Recognition of an RNA-binding S4 domain protein by an antibody Fv

An arginine stands out in the site where this antibody Fv meets its target, an RNA-binding S4 domain protein. It lies in a loop rich in positive charge, and in the starting design acidic side chains from both the heavy and light chains converge on it.

Target sequence: MIKFKLEGEFIPLIQLLKATALVQSGGEAQTVVEDGLVKYNGTVDYRKRLKVRVGDVIDFMGQKITVI

Starting design: VH: QVQLVQSGAEVKKPGSSVKVSCKASGGKLRNHLISWVRQAPGQGLEYLGEVYVAYNVDNYNKKFKGRVTITADKSTSTAYMELSSLRSEDTAVYYCARDIDKDGDSFVIFDYWGQGTMVTVSS VL: DVVMTQSPLSLPVTLGQPASISCRSSQSFLDRNGDTYLNWFQQRPGQSPRRLIYKVSDRDSGVPDRFSGSGSGTDFTLKISRVEAEDVGVYYCMQVFGEDDTFGQGTKLEIK

Here is the predicted structure of the unmutated complex.
């Protein structure tokens, strides 16, 4: 469980994956999202620019990020 | 009122690099996604990539495959776009743009644009 | 990649008359709320682009009521109910649901 403190109102999904070090590059972040490996609040999401906000839960292959 | 102010026009030779800056005023850049778009003379608009300033986390249009680097310096509220290995077809006006989050929008959109920076690549 | 095709590319219009610009995408996408992320921008001569419409039909702050957007699936339309002199410029649709953002070719609106 990773707790990510959000500065501002949102962070795009692929930037969140990179900022939490679950992926090592923007290219990897885009690939894992396009491959359906990321869930947004329990549902697979393919949108690299989905706005992720405080209270959201991101699940990358079982690793959860709670945005606070 | 938010404004994005870009660095001045540049004349570059083929094979060199250019770095364009985009400074936010009226708000802190660290809380925003800054995107870069270019427009060749008489042509339409082309997306280059983006950076989330607070964490300096970027993403690029794969068309530019290693030629573009987009960064940010949150202490100065400035984003940068660097394009390397310049060719004549890179001659364009380069714009930065940002999204102001409105009413819980679910997706990033460009709502404010800088004034543009003309980059001319010629021998 | 998502290809955006606009028509017409050139649109001469008499002042006070309506104008309509079409944008077609090579594919569609709906989020879990049924929203499609299709935007319209206006670029007046010598100026930076300005957002007019986002999410197909939502008018940006300060955009006059005479501008409206509509559409679904792969077909989208920007309408101007009564063209004014200040509306001269190039109009672009843009999608943000594909792998990389793409714009239509632009539609140049002129007063005839």
């Amino acid at each position: 469980m990773i707790k990510f403190k959000l500065e501002g109102e949102f962070i795009p999904l692929i930037q969140l994956l990179k900022a939490t070090a679950l992926v090592q590059s923007g290219g990897e972040a885009q690939t894992v999202v396009e491959d359906g490996l990321v869930k947004y609040n329990g549902t697979v999401d393919y949108r690299k620019r989905l706005k992720v906000r405080v209270g959201d839960v991101i699940d990358f292959m079982g690793q959860k990020i709670t945005v606070i | 009122q938010v404004q994005l102010v870009q660095s001045g026009a540049e004349v570059k030779k083929p094979g060199s690099s250019v770095k364009v800056s985009c400074k936010a005023s009226g708000g802190k850049l660290r809380n925003h996604l800054i995107s870069w778009v270019r427009q060749a003379p008489g042509q339409g608009l082309e997306y280059l990539g983006e950076v989330y300033v607070a964490y300096n986390v970027d993403n690029y249009n794969k068309k530019f495959k290693g030629r573009v680097t987009i960064t940010a310096d949150k202490s100065t509220s400035t984003a940068y776009m660097e394009l390397s290995s310049l060719r004549s077809e890179d001659t364009a006006v380069y714009y930065c743009a940002r999204d102001i989050d409105k009413d819980g929008d679910s997706f990033v959109i460009f709502d404010y644009w800088g004034q543009g920076t003309m980059v001319t690549v010629s021998s | 990649d998502v290809v955006m095709t606009q028509s017409p590319l050139s649109l001469p219009v008499t002042l006070g008359q309506p104008a309509s610009i079409s944008c077609r995408s090579s594919q569609s996408f709906l989020d879990r709320n049924g929203d499609t992320y299709l935007n319209w921008f206006q670029q007046r001569p010598g100026q930076s682009p300005r957002r007019l419409i986002y999410k197909v039909s939502d008018r940006d702050s300060g955009v006059p009521d005479r501008f409206s957007g509509s559409g679904s699936g792969t077909d989208f339309t920007l309408k101007i109910s009564r063209v004014e002199a200040e509306d001269v410029g190039v109009y672009y649709c843009m999608q943000v649901f594909g792998e990389d953002d793409t714009f239509g070719q632009g539609t140049k609106l002129e007063i005839k």

All structures and binding effects described here are computed predictions, not experimental observations. Antibody residues carry the prefix H: or L: for the heavy or light chain, while target residues, such as that arginine, Arg49, have none. Numbering is sequential along each chain. Each trial is compared with the parent sequence, meaning the best design up to that point.

Trial 1 makes the substitution H:F107D in CDR-H3, where H:Phe107 rests against Arg49. Predicted binding is weaker. The variant cannot be placed reliably on the target, so its contacts are unknown. An acid might seem a natural partner for arginine, but this position probably needs a nonpolar surface.

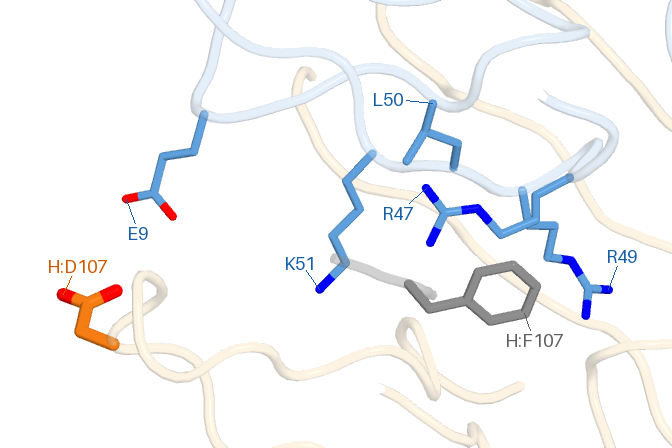
H:F107D near Arg49, Leu50 and Lys51, with the old side chain in gray, the new one in orange and target residues in blue. Here and below, any dashes link polar atoms that lie close in one sampled model; the text counts only contacts that most of the models share.

Trial 2 tests H:Y52L in CDR-H2. H:Tyr52 lies against Phe10, Ile11, Pro12 and Gln15 and hydrogen bonds to the Phe10 backbone. The variant is expected to be a weaker binder, and its binding geometry is uncertain. Leucine is hydrophobic, but it may be a poor replacement for the broad, flat face of a ring.

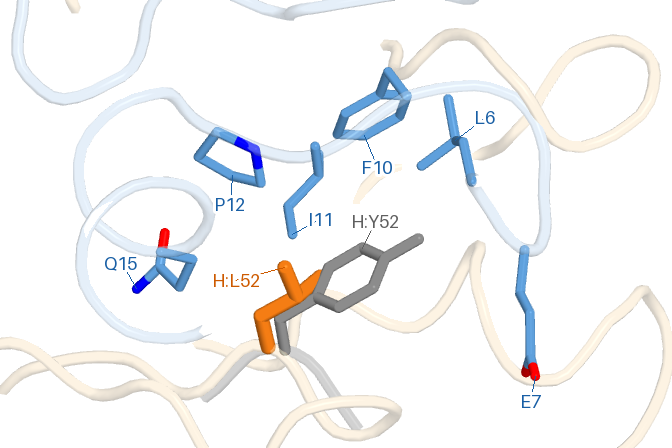
H:Y52L beside Phe10, Ile11, Pro12 and Gln15.

Trial 3 combines the same H:Y52L with H:V108S, at a CDR-H3 valine that only grazes Lys51. The result is a predicted loss, again without a dependable model of the complex. The serine does not rescue the leucine variant, and its own effect cannot be separated.

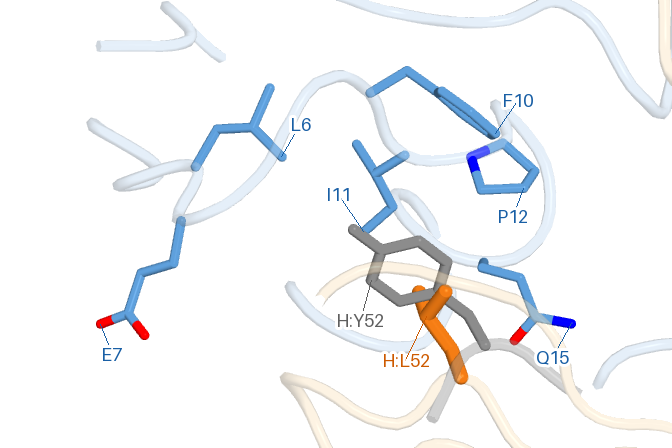
H:Y52L in the double variant, with Phe10, Ile11, Pro12 and Gln15.

In trial 4, H:D99E lengthens a CDR-H3 acid that forms a salt bridge with Lys51. Predicted binding is about the same, and the parent sequence stays. H:Glu99 reaches both Arg49 and Lys51, but the added pairing may be offset by the cost of ordering a more flexible side chain.

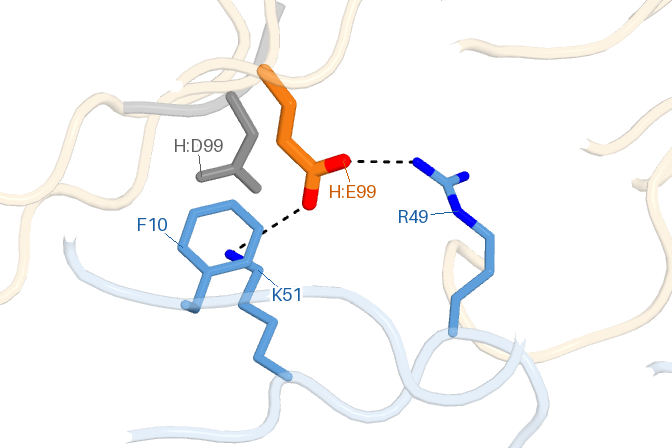
H:D99E with Phe10, Arg49 and Lys51.

Trial 5 makes H:I100S at the next CDR-H3 position, where the isoleucine has no persistent contact with the target. Predicted binding is much stronger, and the substitution enters the parent sequence. The serine makes no lasting contact either, although H:Asn59 now touches Gly26. The contacts do not explain so large an effect. A small polar residue may let the loop settle into a more suitable shape.

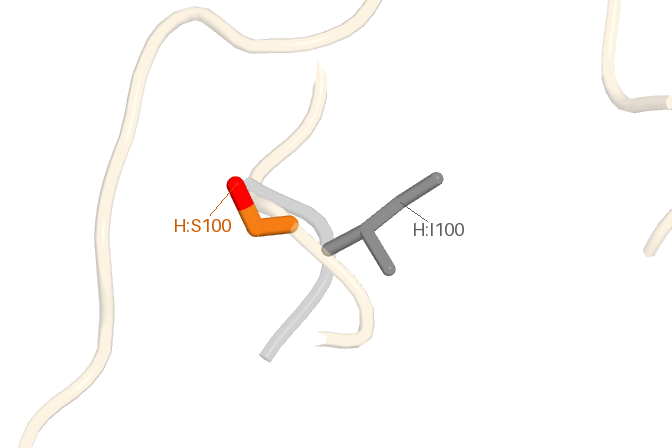
H:I100S, with no target residue close enough to be drawn.

Trial 6 introduces H:L33T in CDR-H1, replacing a leucine that leans on Pro12. A large predicted loss follows. H:Thr33 has no stable contact with the target, and a hydrogen bond from H:Glu50 to Gln15 disappears. The shorter, more polar side chain probably leaves a gap where leucine fits.

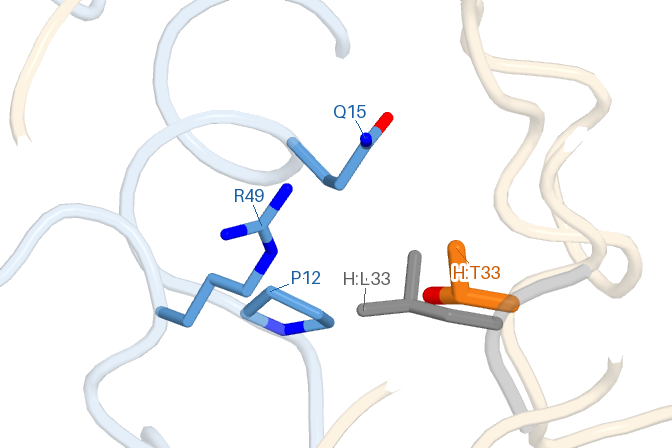
H:L33T with Pro12, Gln15 and Arg49.

Trial 7 turns to CDR-L1 with L:N33D. L:Asn33 hydrogen bonds to the Tyr46 backbone and lies against Arg47. Predicted binding is essentially unchanged, so the asparagine stays. The aspartate still touches Arg47 but loses the hydrogen bond, which suggests that the bond is worth little or that the added negative charge compensates.

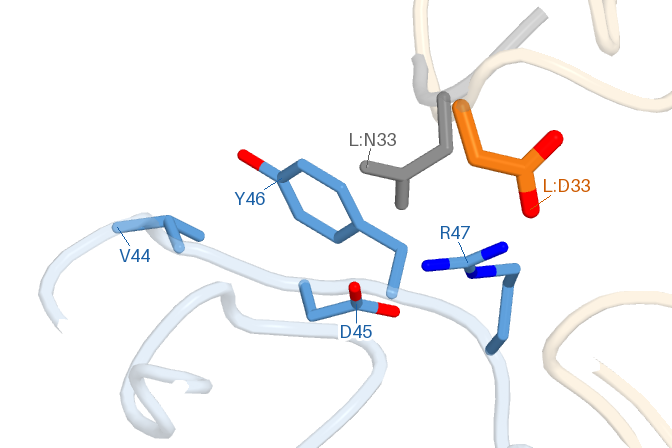
L:N33D beside Asp45, Tyr46 and Arg47.

Trial 8 pairs H:Y52F with H:G104P. In the parent sequence, H:Tyr52 bonds to the Phe10 backbone and covers Ile11, Pro12 and Gln15, while H:Gly104 in CDR-H3 only brushes Lys51 and Arg53. This variant is expected to be a stronger binder, and both substitutions are carried forward.

H:Phe52 gives up the hydrogen bond but keeps the packing, and H:Pro104 makes a backbone hydrogen bond to Arg53. Elsewhere, the H:Asp103 backbone bonds to Lys51, L:Asp35 pairs with Arg47, and L:Glu99 bonds to Thr31. The tyrosine hydroxyl appears dispensable, and proline may steady CDR-H3 against the target, but neither substitution can be credited alone.

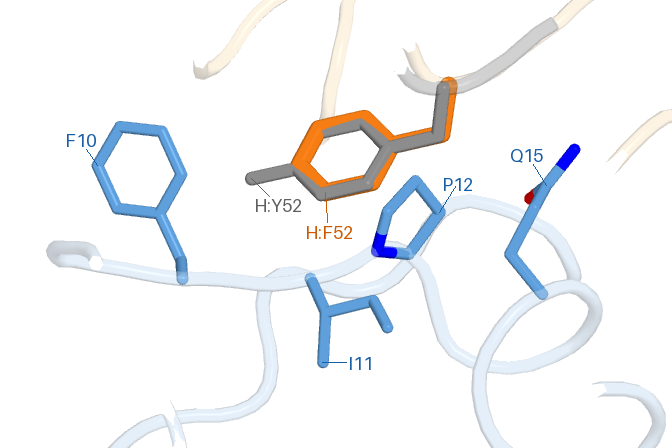
H:Y52F with Phe10, Ile11, Pro12 and Gln15.

Trial 9 places L:D101Y in CDR-L3, where the aspartate forms salt bridges with Lys48 and Arg49. Predicted binding is much weaker. The tyrosine hydrogen bonds to Gln30 and Arg49 and lies along the arginine, but the salt bridges are gone. H:Leu33 also loses Arg49, and H:Asn59 loses Gln30. Removing the charge probably costs binding, and the bulky ring may displace its neighbors.

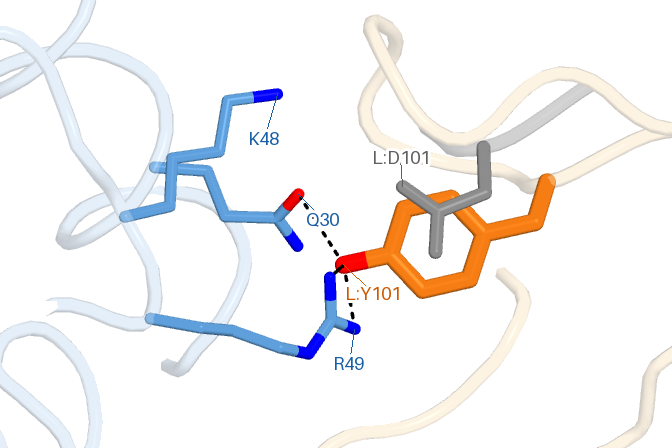
L:D101Y with Gln30, Lys48 and Arg49.

In trial 10, L:D35S replaces the CDR-L1 aspartate that pairs with Arg47. There is no clear predicted gain or loss, and the parent sequence is retained. The serine has no steady partner on the target, so this salt bridge seems to contribute little, perhaps because water solvates the separated charges about as well.

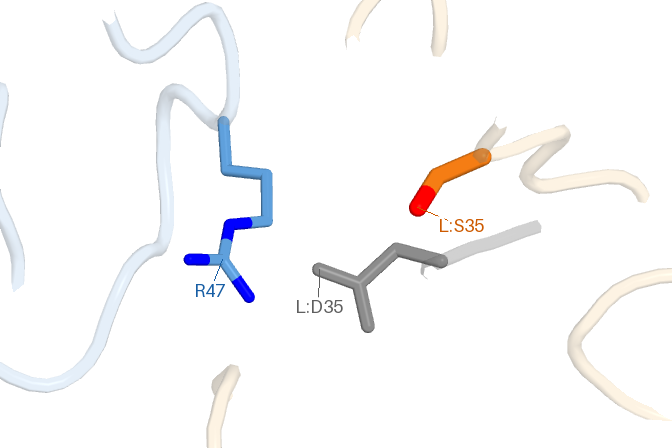
L:D35S and the target's Arg47.

Trial 11 tests H:F107V. In the current parent sequence, H:Phe107 touches Phe10, Ile11, Pro12, Arg49 and Lys51, and its backbone bonds to that of Arg49. Predicted binding holds level, and phenylalanine stays. Valine keeps the backbone bond and the contacts with Phe10, Arg49 and Lys51, while H:Phe52 picks up Phe10. Taken with the aspartate in trial 1, this suggests that nonpolar character matters more here than a ring.

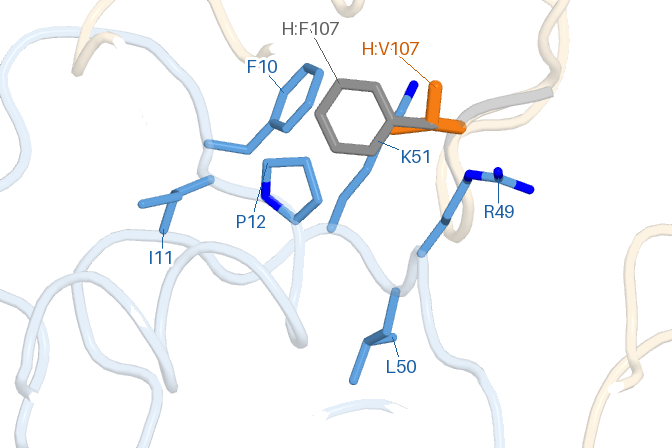
H:F107V among Phe10, Ile11, Pro12, Arg49 and Lys51.

Trial 12 makes L:D101Q, exchanging the acidic partner of Lys48 and Arg49 for a neutral amide. The outcome is a predicted loss. Glutamine offers only a hydrogen bond to Arg49, and the bond from L:Glu99 to Thr31 lapses. Since both glutamine and tyrosine bond to Arg49 and still fall short, the negative charge is the likely requirement.

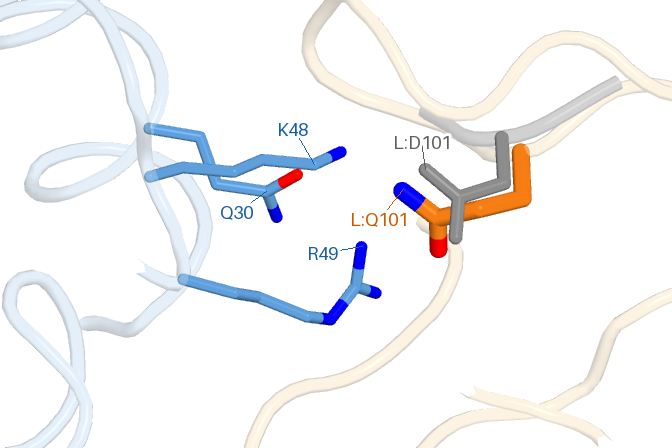
L:D101Q with Gln30, Lys48 and Arg49.

Trial 13 introduces H:D105M in CDR-H3, at a residue whose backbone hydrogen bonds to the backbone of Lys51. The variant is expected to bind about as well as the parent sequence and is not adopted. Methionine preserves that bond and reaches Tyr40 and Arg47, while L:Asp35 loses its salt bridge to Arg47. A contact made through the main chain plausibly tolerates quite different side chains.

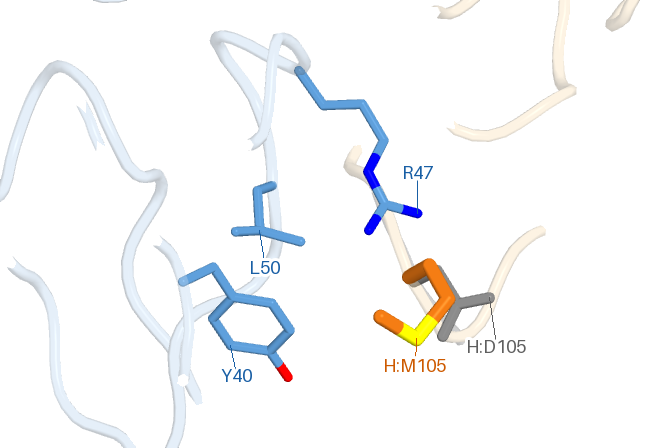
H:D105M with Tyr40, Arg47 and Leu50.

Trial 14 makes L:V96S in CDR-L3, where the valine has only glancing contact with Lys48 and Arg49. This brings a predicted gain, and the serine joins the parent sequence. Its own contact is just as light, but L:Asp100 gains a hydrogen bond to Gln30, while the L:Asp35 salt bridge is lost. The effect is probably indirect, perhaps a small adjustment of the loop.

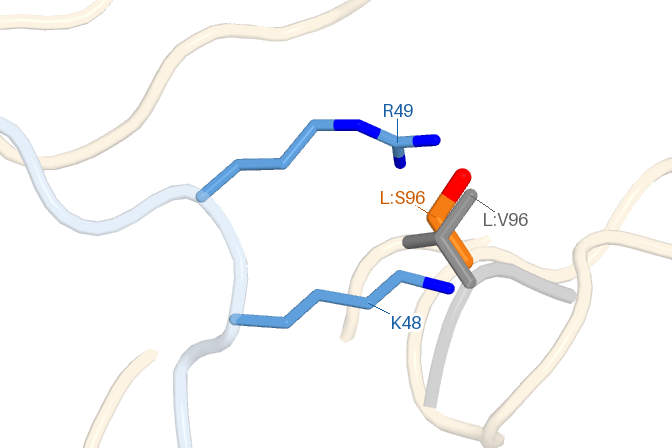
L:V96S near Lys48 and Arg49.

In trial 15, H:L33F enlarges the CDR-H1 leucine, which now touches both Pro12 and Arg49. Predicted binding is weaker. The ring keeps these contacts and adds Gln15, and new salt bridges form elsewhere. However, hydrogen bonds from H:Tyr47 to Arg49 and from H:Glu50 to Gln15 are lost, as is the contact of H:Phe52 with Ile11. Phenylalanine seems to crowd a space that threonine underfills.

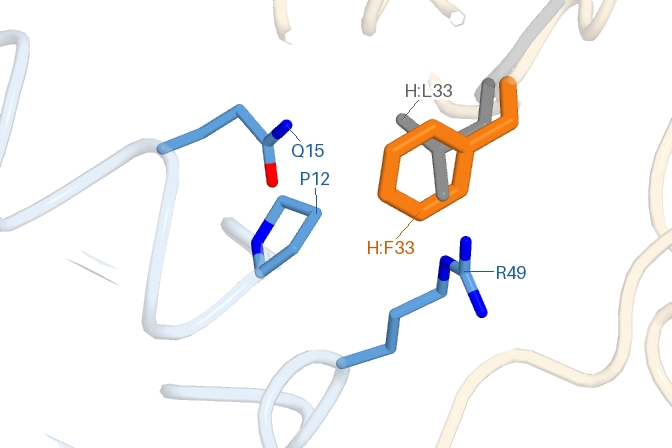
H:L33F with Pro12, Gln15 and Arg49.

Trial 16 tests H:Y55F in CDR-H2. H:Tyr55 sits against Phe4, Leu6 and Ile11 and hydrogen bonds to the Glu7 backbone. Predicted binding hardly changes, and tyrosine is kept. Phenylalanine loses the bond but touches all of these residues, and H:Lys74 gains a salt bridge with Glu7. The ring probably does most of the work on this nonpolar patch.

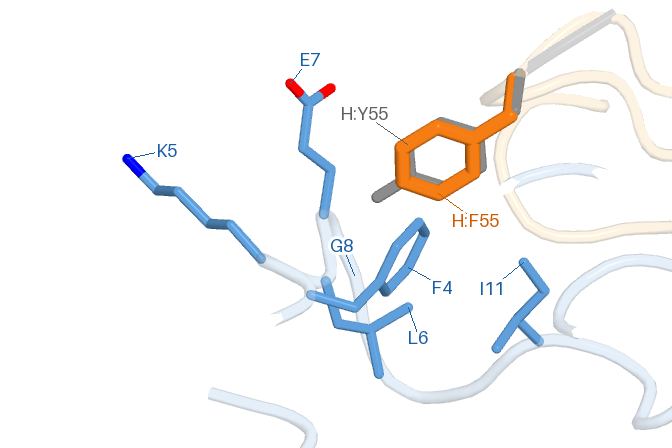
H:Y55F beside Phe4, Leu6, Glu7 and Ile11.

Trial 17 introduces H:V57K, at a CDR-H2 valine nestled against Gln15 and Lys18. The variant is expected to be a weaker binder. The lysine touches Gln15 and Ala19 but no longer Lys18. Repulsion between like charges is a plausible cause, together with the loss of a compact nonpolar contact.

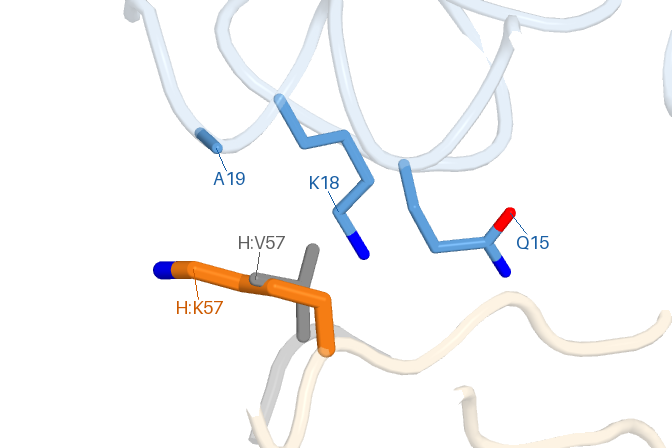
H:V57K with Gln15, Lys18 and Ala19.

Trial 18 makes H:F52I, replacing the ring that covers Ile11, Pro12 and Gln15. The predicted loss is large. Isoleucine retains only Pro12. Although H:Tyr55 and H:Asn31 find new contacts nearby, H:Leu33 leaves Pro12, H:Tyr47 loses its bond to Arg49, and H:Glu50 loses its bond to Gln15. As with leucine, a branched aliphatic side chain appears unable to stand in for the aromatic face.

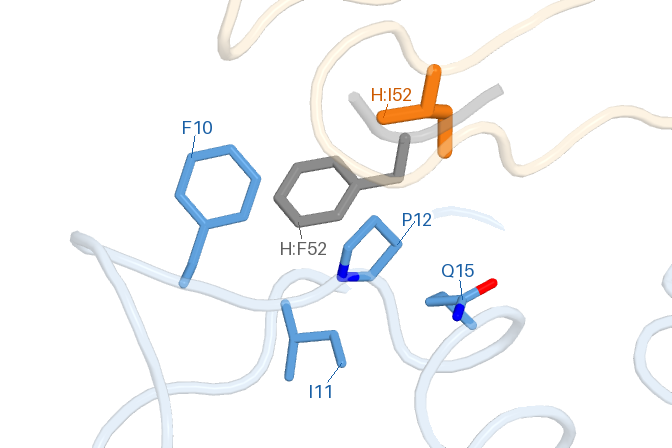
H:F52I with Phe10, Ile11, Pro12 and Gln15.

The best design of the series is that of trial 14, which carries H:Y52F, H:I100S, H:G104P and L:V96S. It is expected to be a much stronger binder than the starting design, and its interface is modelled with confidence.

Final design: VH: QVQLVQSGAEVKKPGSSVKVSCKASGGKLRNHLISWVRQAPGQGLEYLGEVFVAYNVDNYNKKFKGRVTITADKSTSTAYMELSSLRSEDTAVYYCARDSDKDPDSFVIFDYWGQGTMVTVSS VL: DVVMTQSPLSLPVTLGQPASISCRSSQSFLDRNGDTYLNWFQQRPGQSPRRLIYKVSDRDSGVPDRFSGSGSGTDFTLKISRVEAEDVGVYYCMQSFGEDDTFGQGTKLEIK

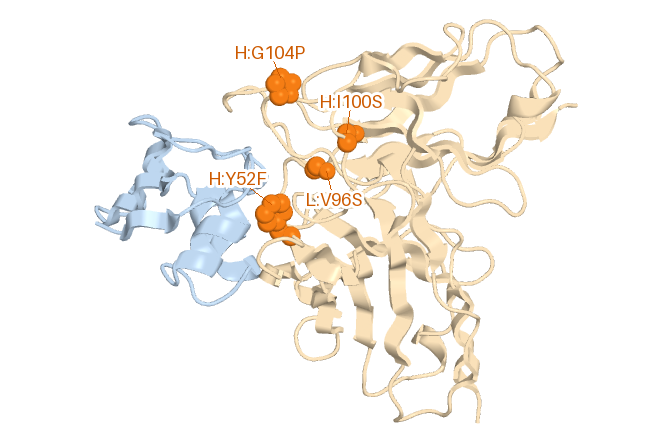
The whole final complex, with the target in pale blue, the binder in pale orange and the side chains that differ from the start as orange spheres.

Against this target, the predictions favor a binder that meets Arg49 with both charge and nonpolar surface. L:Asp101 pairs with Lys48 and Arg49, and neutral hydrogen bonding groups do not replace it. H:Glu50 and H:Tyr47 also engage the arginine, though neither is varied here. A medium-sized hydrophobic residue suits H:33, while H:107 accepts phenylalanine or valine. On the neighboring surface from Phe4 to Lys18, the predictions favor an aromatic ring at H:52, either tyrosine or phenylalanine at H:55, and valine over lysine at H:57.

They also favor serine at H:100 and L:96, where direct contact is minimal, and proline at H:104 in company with H:Phe52. Acids near Arg47 appear optional. The changes to avoid are loss of charge at L:101, an aliphatic residue at H:52, a smaller polar or larger aromatic residue at H:33, an acid at H:107, and a positive charge facing Lys18.